Student: The target is a bacterial DUF2442 domain-containing protein: MKLINIEPRNDYILRIYLDDNSVVDFDVKAELERIPCYKSLYDKALFNAVQFKNKRVFWNDQCDFHLDQILERGRVVG

The starting antibody Fv, with its heavy (HC) and light (LC) chains each numbered sequentially, is: VH: DVQLQQSGAELVRPGASVKLSCKASGYTFTDKFMHWVKQTPVHGLEWIGAIFPKNDYTAYSQKFKGKATKTADKSSSTAYMELRSLTSEDSAVYYCTIQRPGEAYFSYWGQGTLVTVSS VL: DIVMTQSPKSMSMSVGERVTLSCKASENIRKKLSWYQQKPEQSPKLLIYGASTRYTGVPDRFTGSGSATDFTLTLSSVQAEDLADYYCGQWFSKTVTFGAGTKLELK

Structure prediction before any mutation:
């Protein structure tokens, strides 16, 4: 399973597009209290600059998620 | 308004290659997949593959791997498909069509390009 | 690949008749099915997506239904301009497949 695109959305939601044409919404706000970079992601310019490479979704070296975490905790919306 | 303007008809010889184009307008070119579909009377509509211009991610139907190569030029909002080693079985109408990631349908289709492979 | 089987291959009808077209998938595709209309010498046009949602501008005489493997397209009252080929297509997984089409003709 491969990531093909990410759309940052309102309320700190990442919409994750996968190579089987499925879509997963991942609620980053629910994860903000668990991650050391929590305060920096309140900056919407930073949040919207989300990147991915292979199975890693990231903003910087400290703020990232693995696709397996997203698939485990995310909500399938299509 | 969304438009997909495809290149003109091609009459080509067996063994040659042809490069088809699909110029997009009326939407942000990098936001949608560009797909290519072959149509013949015998096989109907056959999906060839797709390219996502934002990051050049590609997918191909297994049947068309090695036959078709897709590229996209973001500066001109134009997608290309090259068909190589042409045979009479490649004679068809070829469509480009678009799809927003996560949607399972093709919302707009180009007008089609007729490719005729003749000896 | 998921095989899409359309029936009938063709049918003749009179204006005003109710018509039902069938599309069956070889695997469960949930509701990831779309219907396309192709008039002579034109490109396909999207009619229905998500099995039952009409695309913008599509007359309400076109109704899509079904889920999993069995899908139908119904025209409640066929008009002369509905003369066309109709295709179903699926994209449940990594590949796209289409049915062979149904040709609607006037008597």
């Amino acid at each position: 399973m491969k990531l093909i695109n990410i759309e940052p959305r309102n309320d700190y939601i990442l919409r994750i597009y996968l190579d089987d044409n499925s879509v997963v919404d991942f609620d980053v706000k629910a994860e903000l209290e668990r991650i050391p970079c929590y305060k920096s992601l309140y900056d919407k310019a930073l949040f919207n600059a989300v990147q991915f490479k292979n199975k890693r979704v990231f903003w910087n070296d400290q703020c990232d998620f693995h696709l397996d975490q997203i698939l485990e905790r995310g909500r399938v919306v299509g | 308004d969304v438009q997909l303007q495809q290149s003109g008809a091609e009459l080509v010889r067996p063994g040659a290659s042809v490069k088809l184009s699909c110029k997009a307008s009326g939407y942000t070119f990098t936001d949608k997949f560009m797909h290519w579909v072959k149509q013949t009377p015998v096989h109907g509509l056959e999906w060839i593959g797709a390219i996502f211009p934002k990051n050049d991610y590609t997918a191909y139907s297994q049947k068309f791997k090695g036959k078709a190569t897709k590229t996209a030029d973001k500066s001109s909002s134009t997608a290309y498909m090259e068909l190589r080693s042409l045979t009479s079985e490649d004679s068809a109408v070829y469509y480009c069509t678009i799809q927003r990631p996560g949607e399972a349908y093709f919302s707009y289709w180009g007008q089609g390009t007729l490719v005729t492979v003749s000896s | 690949d998921i095989v899409m089987t359309q029936s009938p291959k063709s049918m003749s009808m009179s204006v005003g008749e109710r018509v039902t077209l069938s599309c069956k998938a070889s695997e469960n595709i949930r509701k990831k099915l779309s219907w396309y209309q192709q008039k002579p010498e034109q490109s396909p046009k999207l009619l229905i997506y998500g099995a039952s949602t009409r695309y913008t501008g599509v007359p309400d005489r076109f109704t899509g239904s079904g889920s999993a493997t069995d899908f139908t397209l119904t025209l409640s009252s066929v008009q002369a301009e509905d003369l066309a080929d109709y295709y179903c297509g699926q994209w449940f997984s990594k590949t796209v497949t289409f049915g062979a089409g149904t040709k609607l003709e006037l008597k």

Tutor: All structures and outcomes here are computed predictions, untested by experiment.

Student: The first mutant combines HC Pro101Leu and LC Ser93Gly. Pro101 rests against target Tyr17, while Ser93 only grazes target Asp20 and Asn21. Does this give the target a stronger partner than the starting design?

Tutor: Yes, a far stronger one by prediction, and it becomes the template. Leu101 still meets Tyr17, and Gly93 stays at the fringe. Leucine may suit the aromatic surface, or glycine may relax its loop, but the contacts don't settle it.

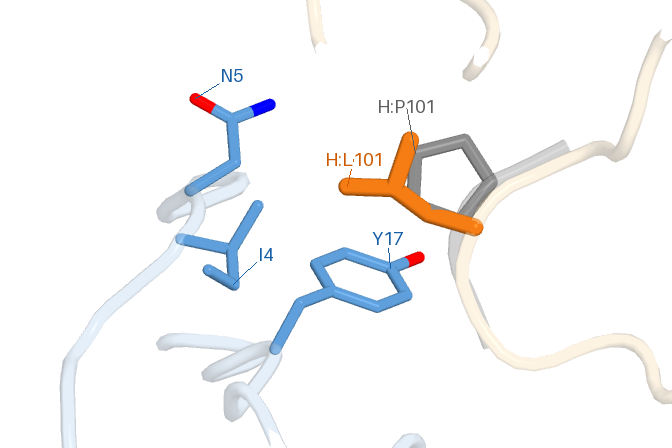
HC Pro101Leu near target Ile4, Asn5 and Tyr17, with the old side chain gray, the new one orange and target residues blue. Throughout, dashed lines are the polar contacts of just the one model drawn; the text counts only contacts that most of the models share.

Student: Do HC Tyr57Met and Gly102Ser help, hurt or make no difference? Tyr57 lies against target Ile4 and Asp19, and Gly102's backbone hydrogen-bonds to target Asn21.

Tutor: They hurt predicted binding badly, so the template stays. The mutant has no reliable placement on the target. Losing the flat ring or crowding the glycine's position could each be responsible.

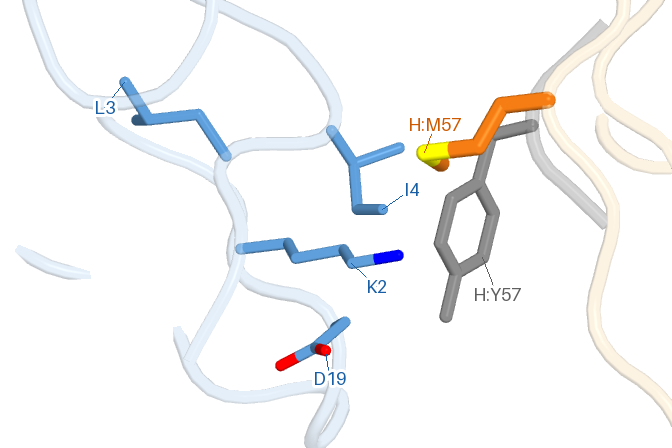
HC Tyr57Met laid onto the template's pose, near target Lys2, Leu3, Ile4 and Asp19.

Student: Is the HC Lys54Asn, LC Gly93Tyr mutant worse at binding than the template? Lys54 hydrogen-bonds to target Asn5, and Gly93 brushes target Asp20 and Asn21.

Tutor: Yes, it is predicted to be far worse. Asn54 makes no lasting contact, perhaps being too short to reach Asn5, and Tyr93 adds bulk without gaining any grip.

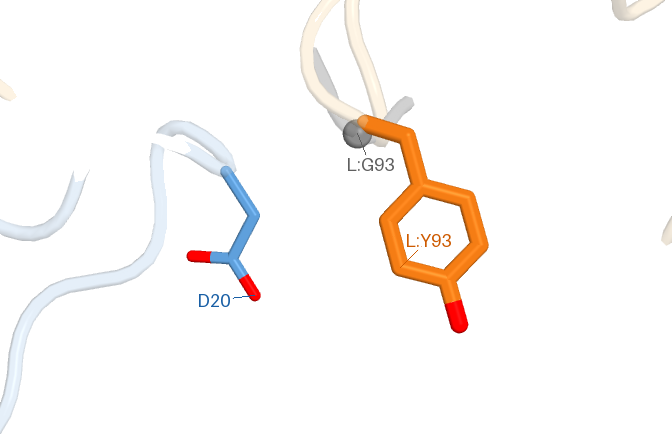
LC Gly93Tyr beside target Asp20.

Student: HC Asn55 hydrogen-bonds to the backbone of target Ile4, whose side chain meets HC Tyr57. Would HC Asn55Val with Tyr57Ser make a stronger partner?

Tutor: No, a much weaker one in the prediction, with no trustworthy pose. Valine's side chain cannot hydrogen-bond and serine offers little surface, so the pair probably undoes both holds on Ile4.

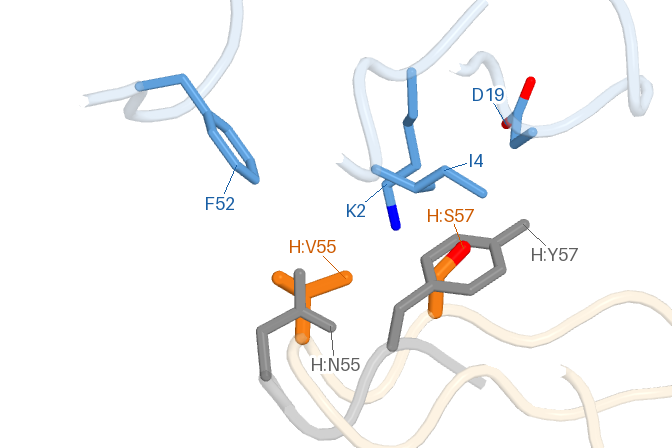
HC Tyr57Ser and Asn55Val with target Lys2, Ile4, Asp19 and Phe52.

Student: How do you rate LC Lys32His with Lys94Asn? Lys32 has no steady contact in this template. Lys94 lies along target Asp19 and Asp20, forming a salt bridge with Asp19.

Tutor: They hurt modelled binding greatly. His32 makes no steady contact either, and Asn94 only skims the aspartates. Losing a positive charge beside that acidic loop is the likeliest cause, though not an isolated one.

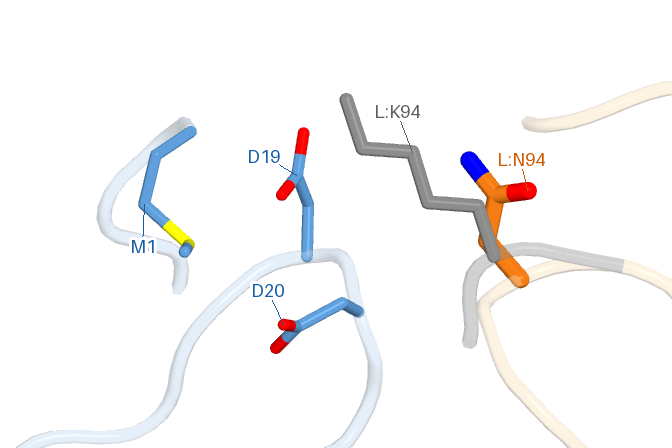
LC Lys94Asn near target Met1, Asp19 and Asp20.

Student: Is a mutant with LC Lys31Thr and Trp91Tyr a worse binder? Lys31 holds nothing on the target, and Trp91 just reaches target Asn21.

Tutor: No, it is predicted to be better, and becomes the template. Thr31 and Tyr91 engage the target no more than their predecessors, so the contacts leave the gain unexplained.

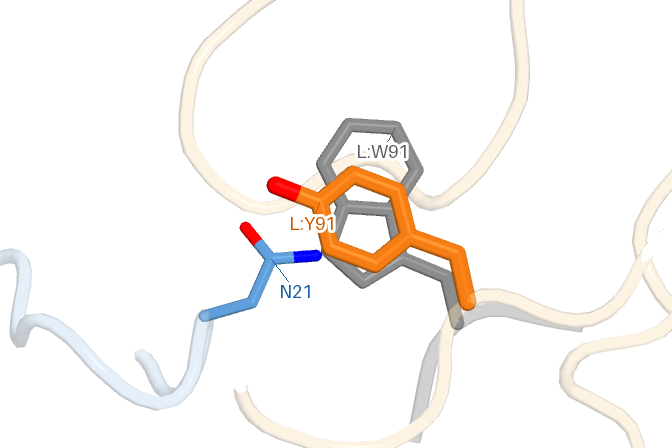
LC Trp91Tyr beside target Asn21.

Student: Could you check whether HC Lys54Glu with LC Gly93Met makes a stronger partner? Lys54 still bonds to target Asn5, and Gly93 skirts target Asp20 and Asn21.

Tutor: The computed partner is far weaker. Glu54 loses Asn5, Met93 remains peripheral, and HC Gly102's backbone bond to Asn21 disappears. Glutamate may be a poor substitute for lysine's hydrogen-bond donor, or a side chain at 93 may disturb the loops around Asn21.

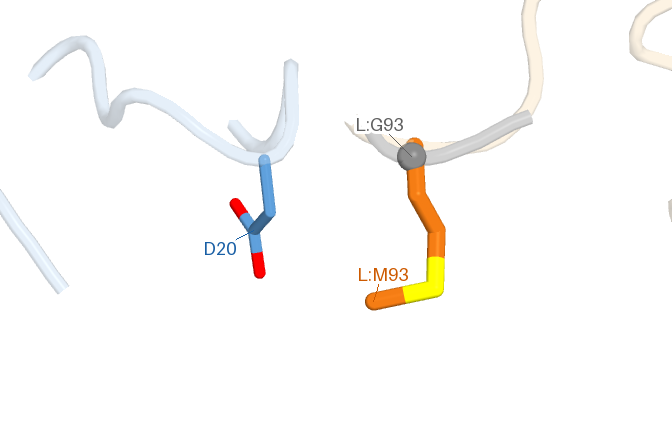
LC Gly93Met beside target Asp20.

Student: HC Phe52 covers target Ile4 and Asn5. Does HC Phe52Met help or hurt, paired with LC Gly93Lys at that lightly touching position?

Tutor: The pair hurts predicted binding. Met52 keeps Ile4 but loses Asn5, suggesting that the broad ring spans them better. Lys93 finds no salt bridge despite the nearby Asp20, and HC Gly102 again lets go of Asn21.

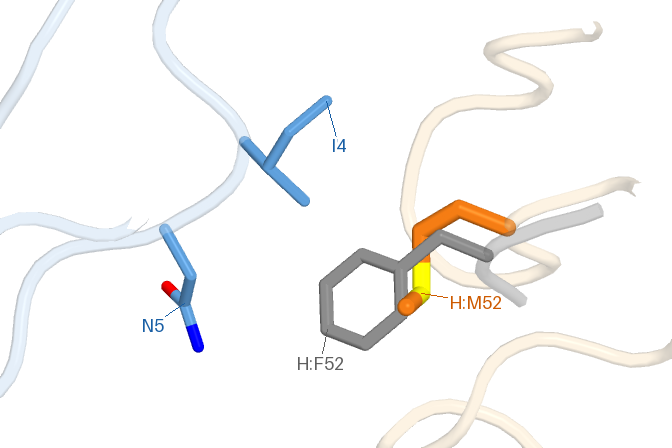
HC Phe52Met with target Ile4 and Asn5.

Student: Is binding worse with HC Tyr57Ile and Gly102Ala? The tyrosine leans on target Ile4 and Asp19, and the glycine's backbone bonds to target Asn21.

Tutor: Yes, far worse by prediction, and no dependable pose emerges. Isoleucine is hydrophobic but lacks a flat face, and even alanine's methyl might crowd position 102. Either could explain it.

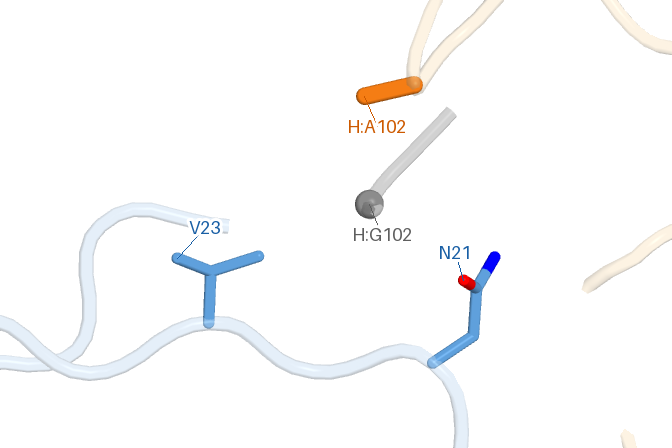
HC Gly102Ala laid onto the template's pose, near target Asn21 and Val23.

Student: Do LC Tyr91Leu and Phe92Ala give the target a stronger partner? Tyr91 grazes target Asn21, and Phe92 has no lasting contact.

Tutor: Yes, a stronger predicted partner, which becomes the template. Leu91's backbone hydrogen-bonds to Asn21, and Ala92 brushes target Asp20. LC Lys32 regains a bond to Asn21's backbone that the starting design has, though HC Gly102 loses its bond to that residue. Removing the rings may let the light chain settle closer.

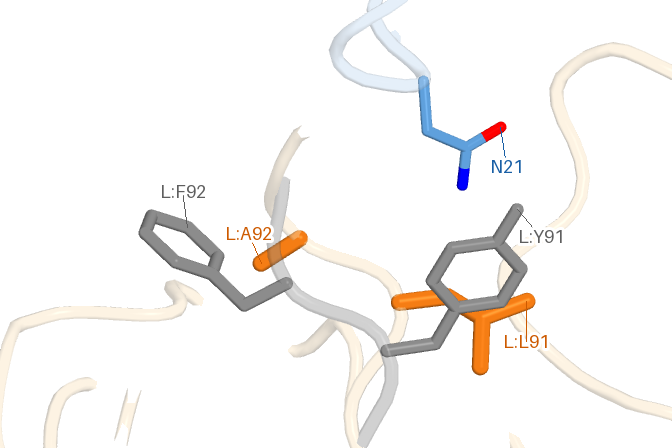
LC Tyr91Leu and Phe92Ala near target Asn21.

Student: What is your verdict on HC Tyr57Phe with LC Lys94Arg? Tyr57 now sits on target Ile4, and Lys94 lies along target Asp19 and Asp20, salt-bridged to Asp19.

Tutor: About neutral in the prediction, so the template stays. Phe57 contacts target Lys2, Ile4 and Asp19, Arg94 preserves the packing and salt bridge, and HC Leu101 reaches Ile4. Keeping the ring and the charge seems sufficient, with the hydroxyl apparently dispensable.

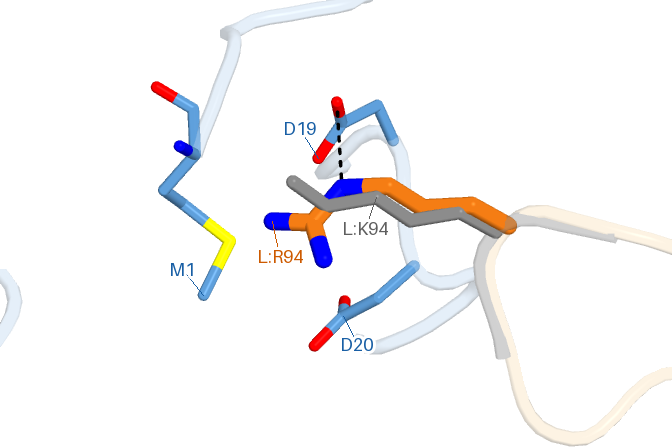
LC Lys94Arg near target Met1, Asp19 and Asp20.

Student: Is the HC Gly102Leu, LC Gly93His mutant a worse binder? Gly102 lightly touches target Tyr17, Asn21 and Val23, while Gly93 skims target Asp19, Asp20 and Asn21.

Tutor: Yes, it is computed to be much worse. Leu102 does nestle against Val23, but His93 gains nothing, HC Glu103 loses its backbone bond to Asn21, and LC Lys94 slips off Asp20. The added bulk probably displaces neighboring contacts.

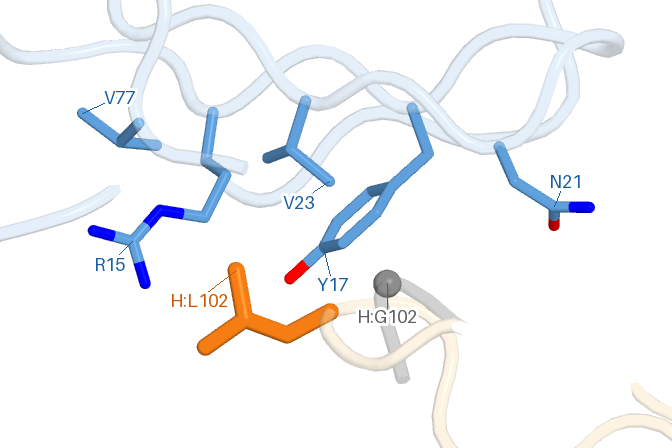
HC Gly102Leu among target Arg15, Tyr17, Asn21, Val23 and Val77.

Student: Would HC Phe52Pro, LC Arg30Tyr and LC Leu91Ile make a stronger partner? Phe52 covers target Ile4 and Asn5, Arg30 grazes target Val76 and Gly78, and Leu91's backbone bonds to target Asn21.

Tutor: No, the prediction is far weaker, without a convincing pose. Proline is a natural suspect, since it removes the ring and constrains the backbone, but the other substitutions may contribute.

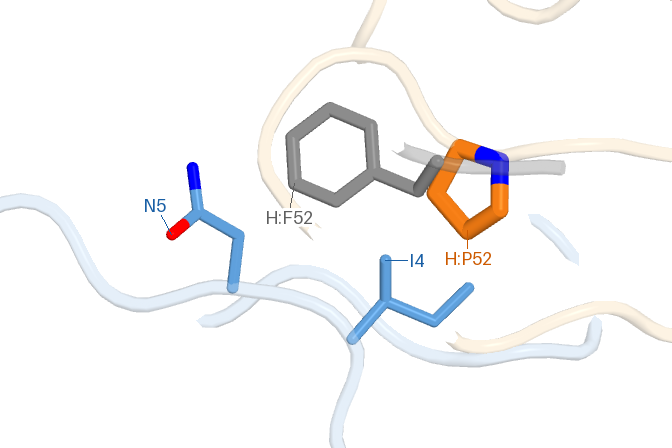
HC Phe52Pro with target Ile4 and Asn5.

Student: How do you rate HC Phe33Leu, HC Gln99Ala and LC Leu91Met together? Phe33 rests on target Ile4, Gln99 hydrogen-bonds to target Asn21, and so does Leu91's backbone.

Tutor: They help predicted binding, and this becomes the template. Leu33 and Ala99 give up their contacts, while Met91 keeps the backbone bond. HC Leu101 now presses on Ile4, and HC Gly102 bonds to Asn21 again. The smaller side chains may give that heavy-chain loop room to settle.

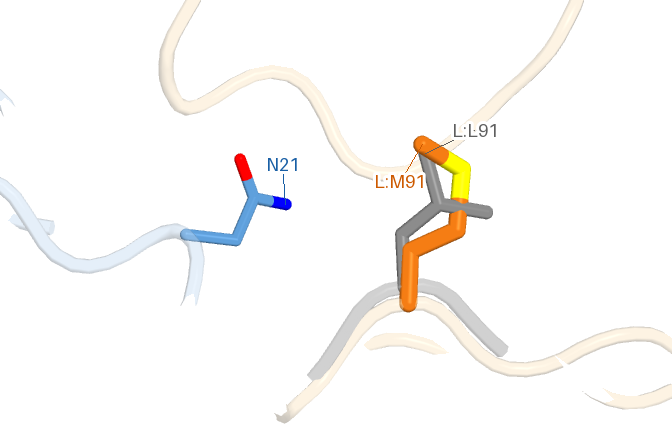
LC Leu91Met beside target Asn21.

Student: Is binding worse with LC Lys32Glu, Ala92Pro and Gly93Ile? Lys32 bonds to target Asn21's backbone, Ala92 brushes target Asp20, and Gly93 skims target Asp19 through Asn21.

Tutor: Yes, far worse as modelled. Pro92 sits against Asn21, but Glu32 loses its bond and Ile93 only grazes Asp20. LC Met91 also releases Asn21, and LC Lys94 no longer lies against the aspartates. Glutamate cannot donate to a backbone carbonyl, and the stiffer loop may fit poorly.

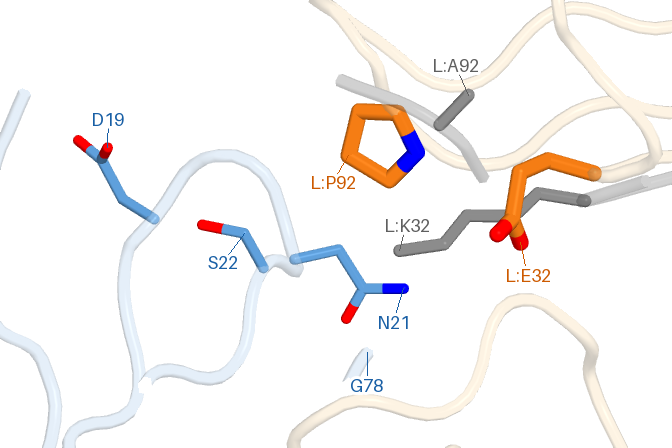
LC Ala92Pro and Lys32Glu near target Asp19, Asn21, Ser22 and Gly78.

Student: From the same contacts, do LC Lys32Arg and Gly93Ser give the target a stronger partner?

Tutor: No, a weaker one by prediction. Arg32 bonds to the backbones of target Asp20, Asn21 and Gly78, while Ser93 stays marginal. However, HC Gly102 and Glu103 lose their bonds to Asn21, and LC Lys94 leaves Asp20. The local gain seems to come at the expense of the wider fit.

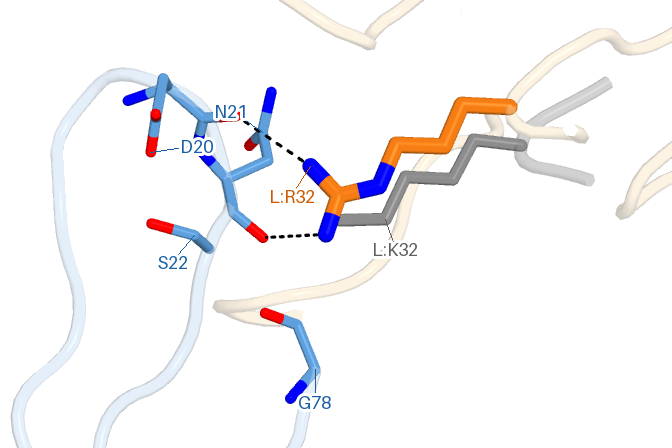
LC Lys32Arg with target Asp20, Asn21, Ser22 and Gly78.

Student: Which design is best overall?

Tutor: The template carrying HC Phe33Leu, Gln99Ala and Pro101Leu with LC Lys31Thr, Trp91Met, Phe92Ala and Ser93Gly. It has a confidently modelled interface and is predicted to bind far better than the start: VH: DVQLQQSGAELVRPGASVKLSCKASGYTFTDKLMHWVKQTPVHGLEWIGAIFPKNDYTAYSQKFKGKATKTADKSSSTAYMELRSLTSEDSAVYYCTIARLGEAYFSYWGQGTLVTVSS VL: DIVMTQSPKSMSMSVGERVTLSCKASENIRTKLSWYQQKPEQSPKLLIYGASTRYTGVPDRFTGSGSATDFTLTLSSVQAEDLADYYCGQMAGKTVTFGAGTKLELK

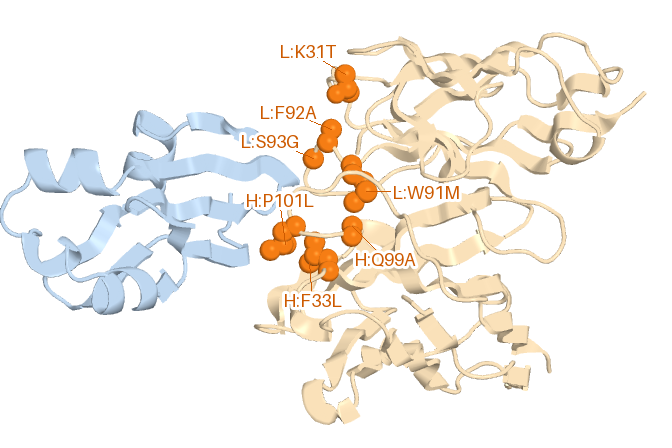
The whole final complex, with the target pale blue, the binder pale orange and side chains that differ from the start as orange spheres.

Student: What does this target want from a binder?

Tutor: Substitutions always come in groups here, so individual preferences are inferences. Around target Ile4, Asn5 and Tyr17, the predictions favor aromatic rings at HC 52 and 57, leucine at HC 101, and hydrogen bonds from HC Lys54 and Asn55.

At target Asn21, they favor backbone bonds from HC Gly102, HC Glu103 and LC 91, with LC Lys32 reaching the target's backbone. Leucine or methionine at LC 91, beside alanine at 92, fares better than the aromatic pair. Target Asp19 and Asp20 appear to suit a long, positive side chain at LC 94, either lysine or arginine.

The predictions argue against replacing the glycines at HC 102 and LC 93, removing the rings at HC 52 and 57, or swapping the contacting lysines for short or acidic residues. They also disfavor gaining a local contact at the cost of the bonds surrounding Asn21.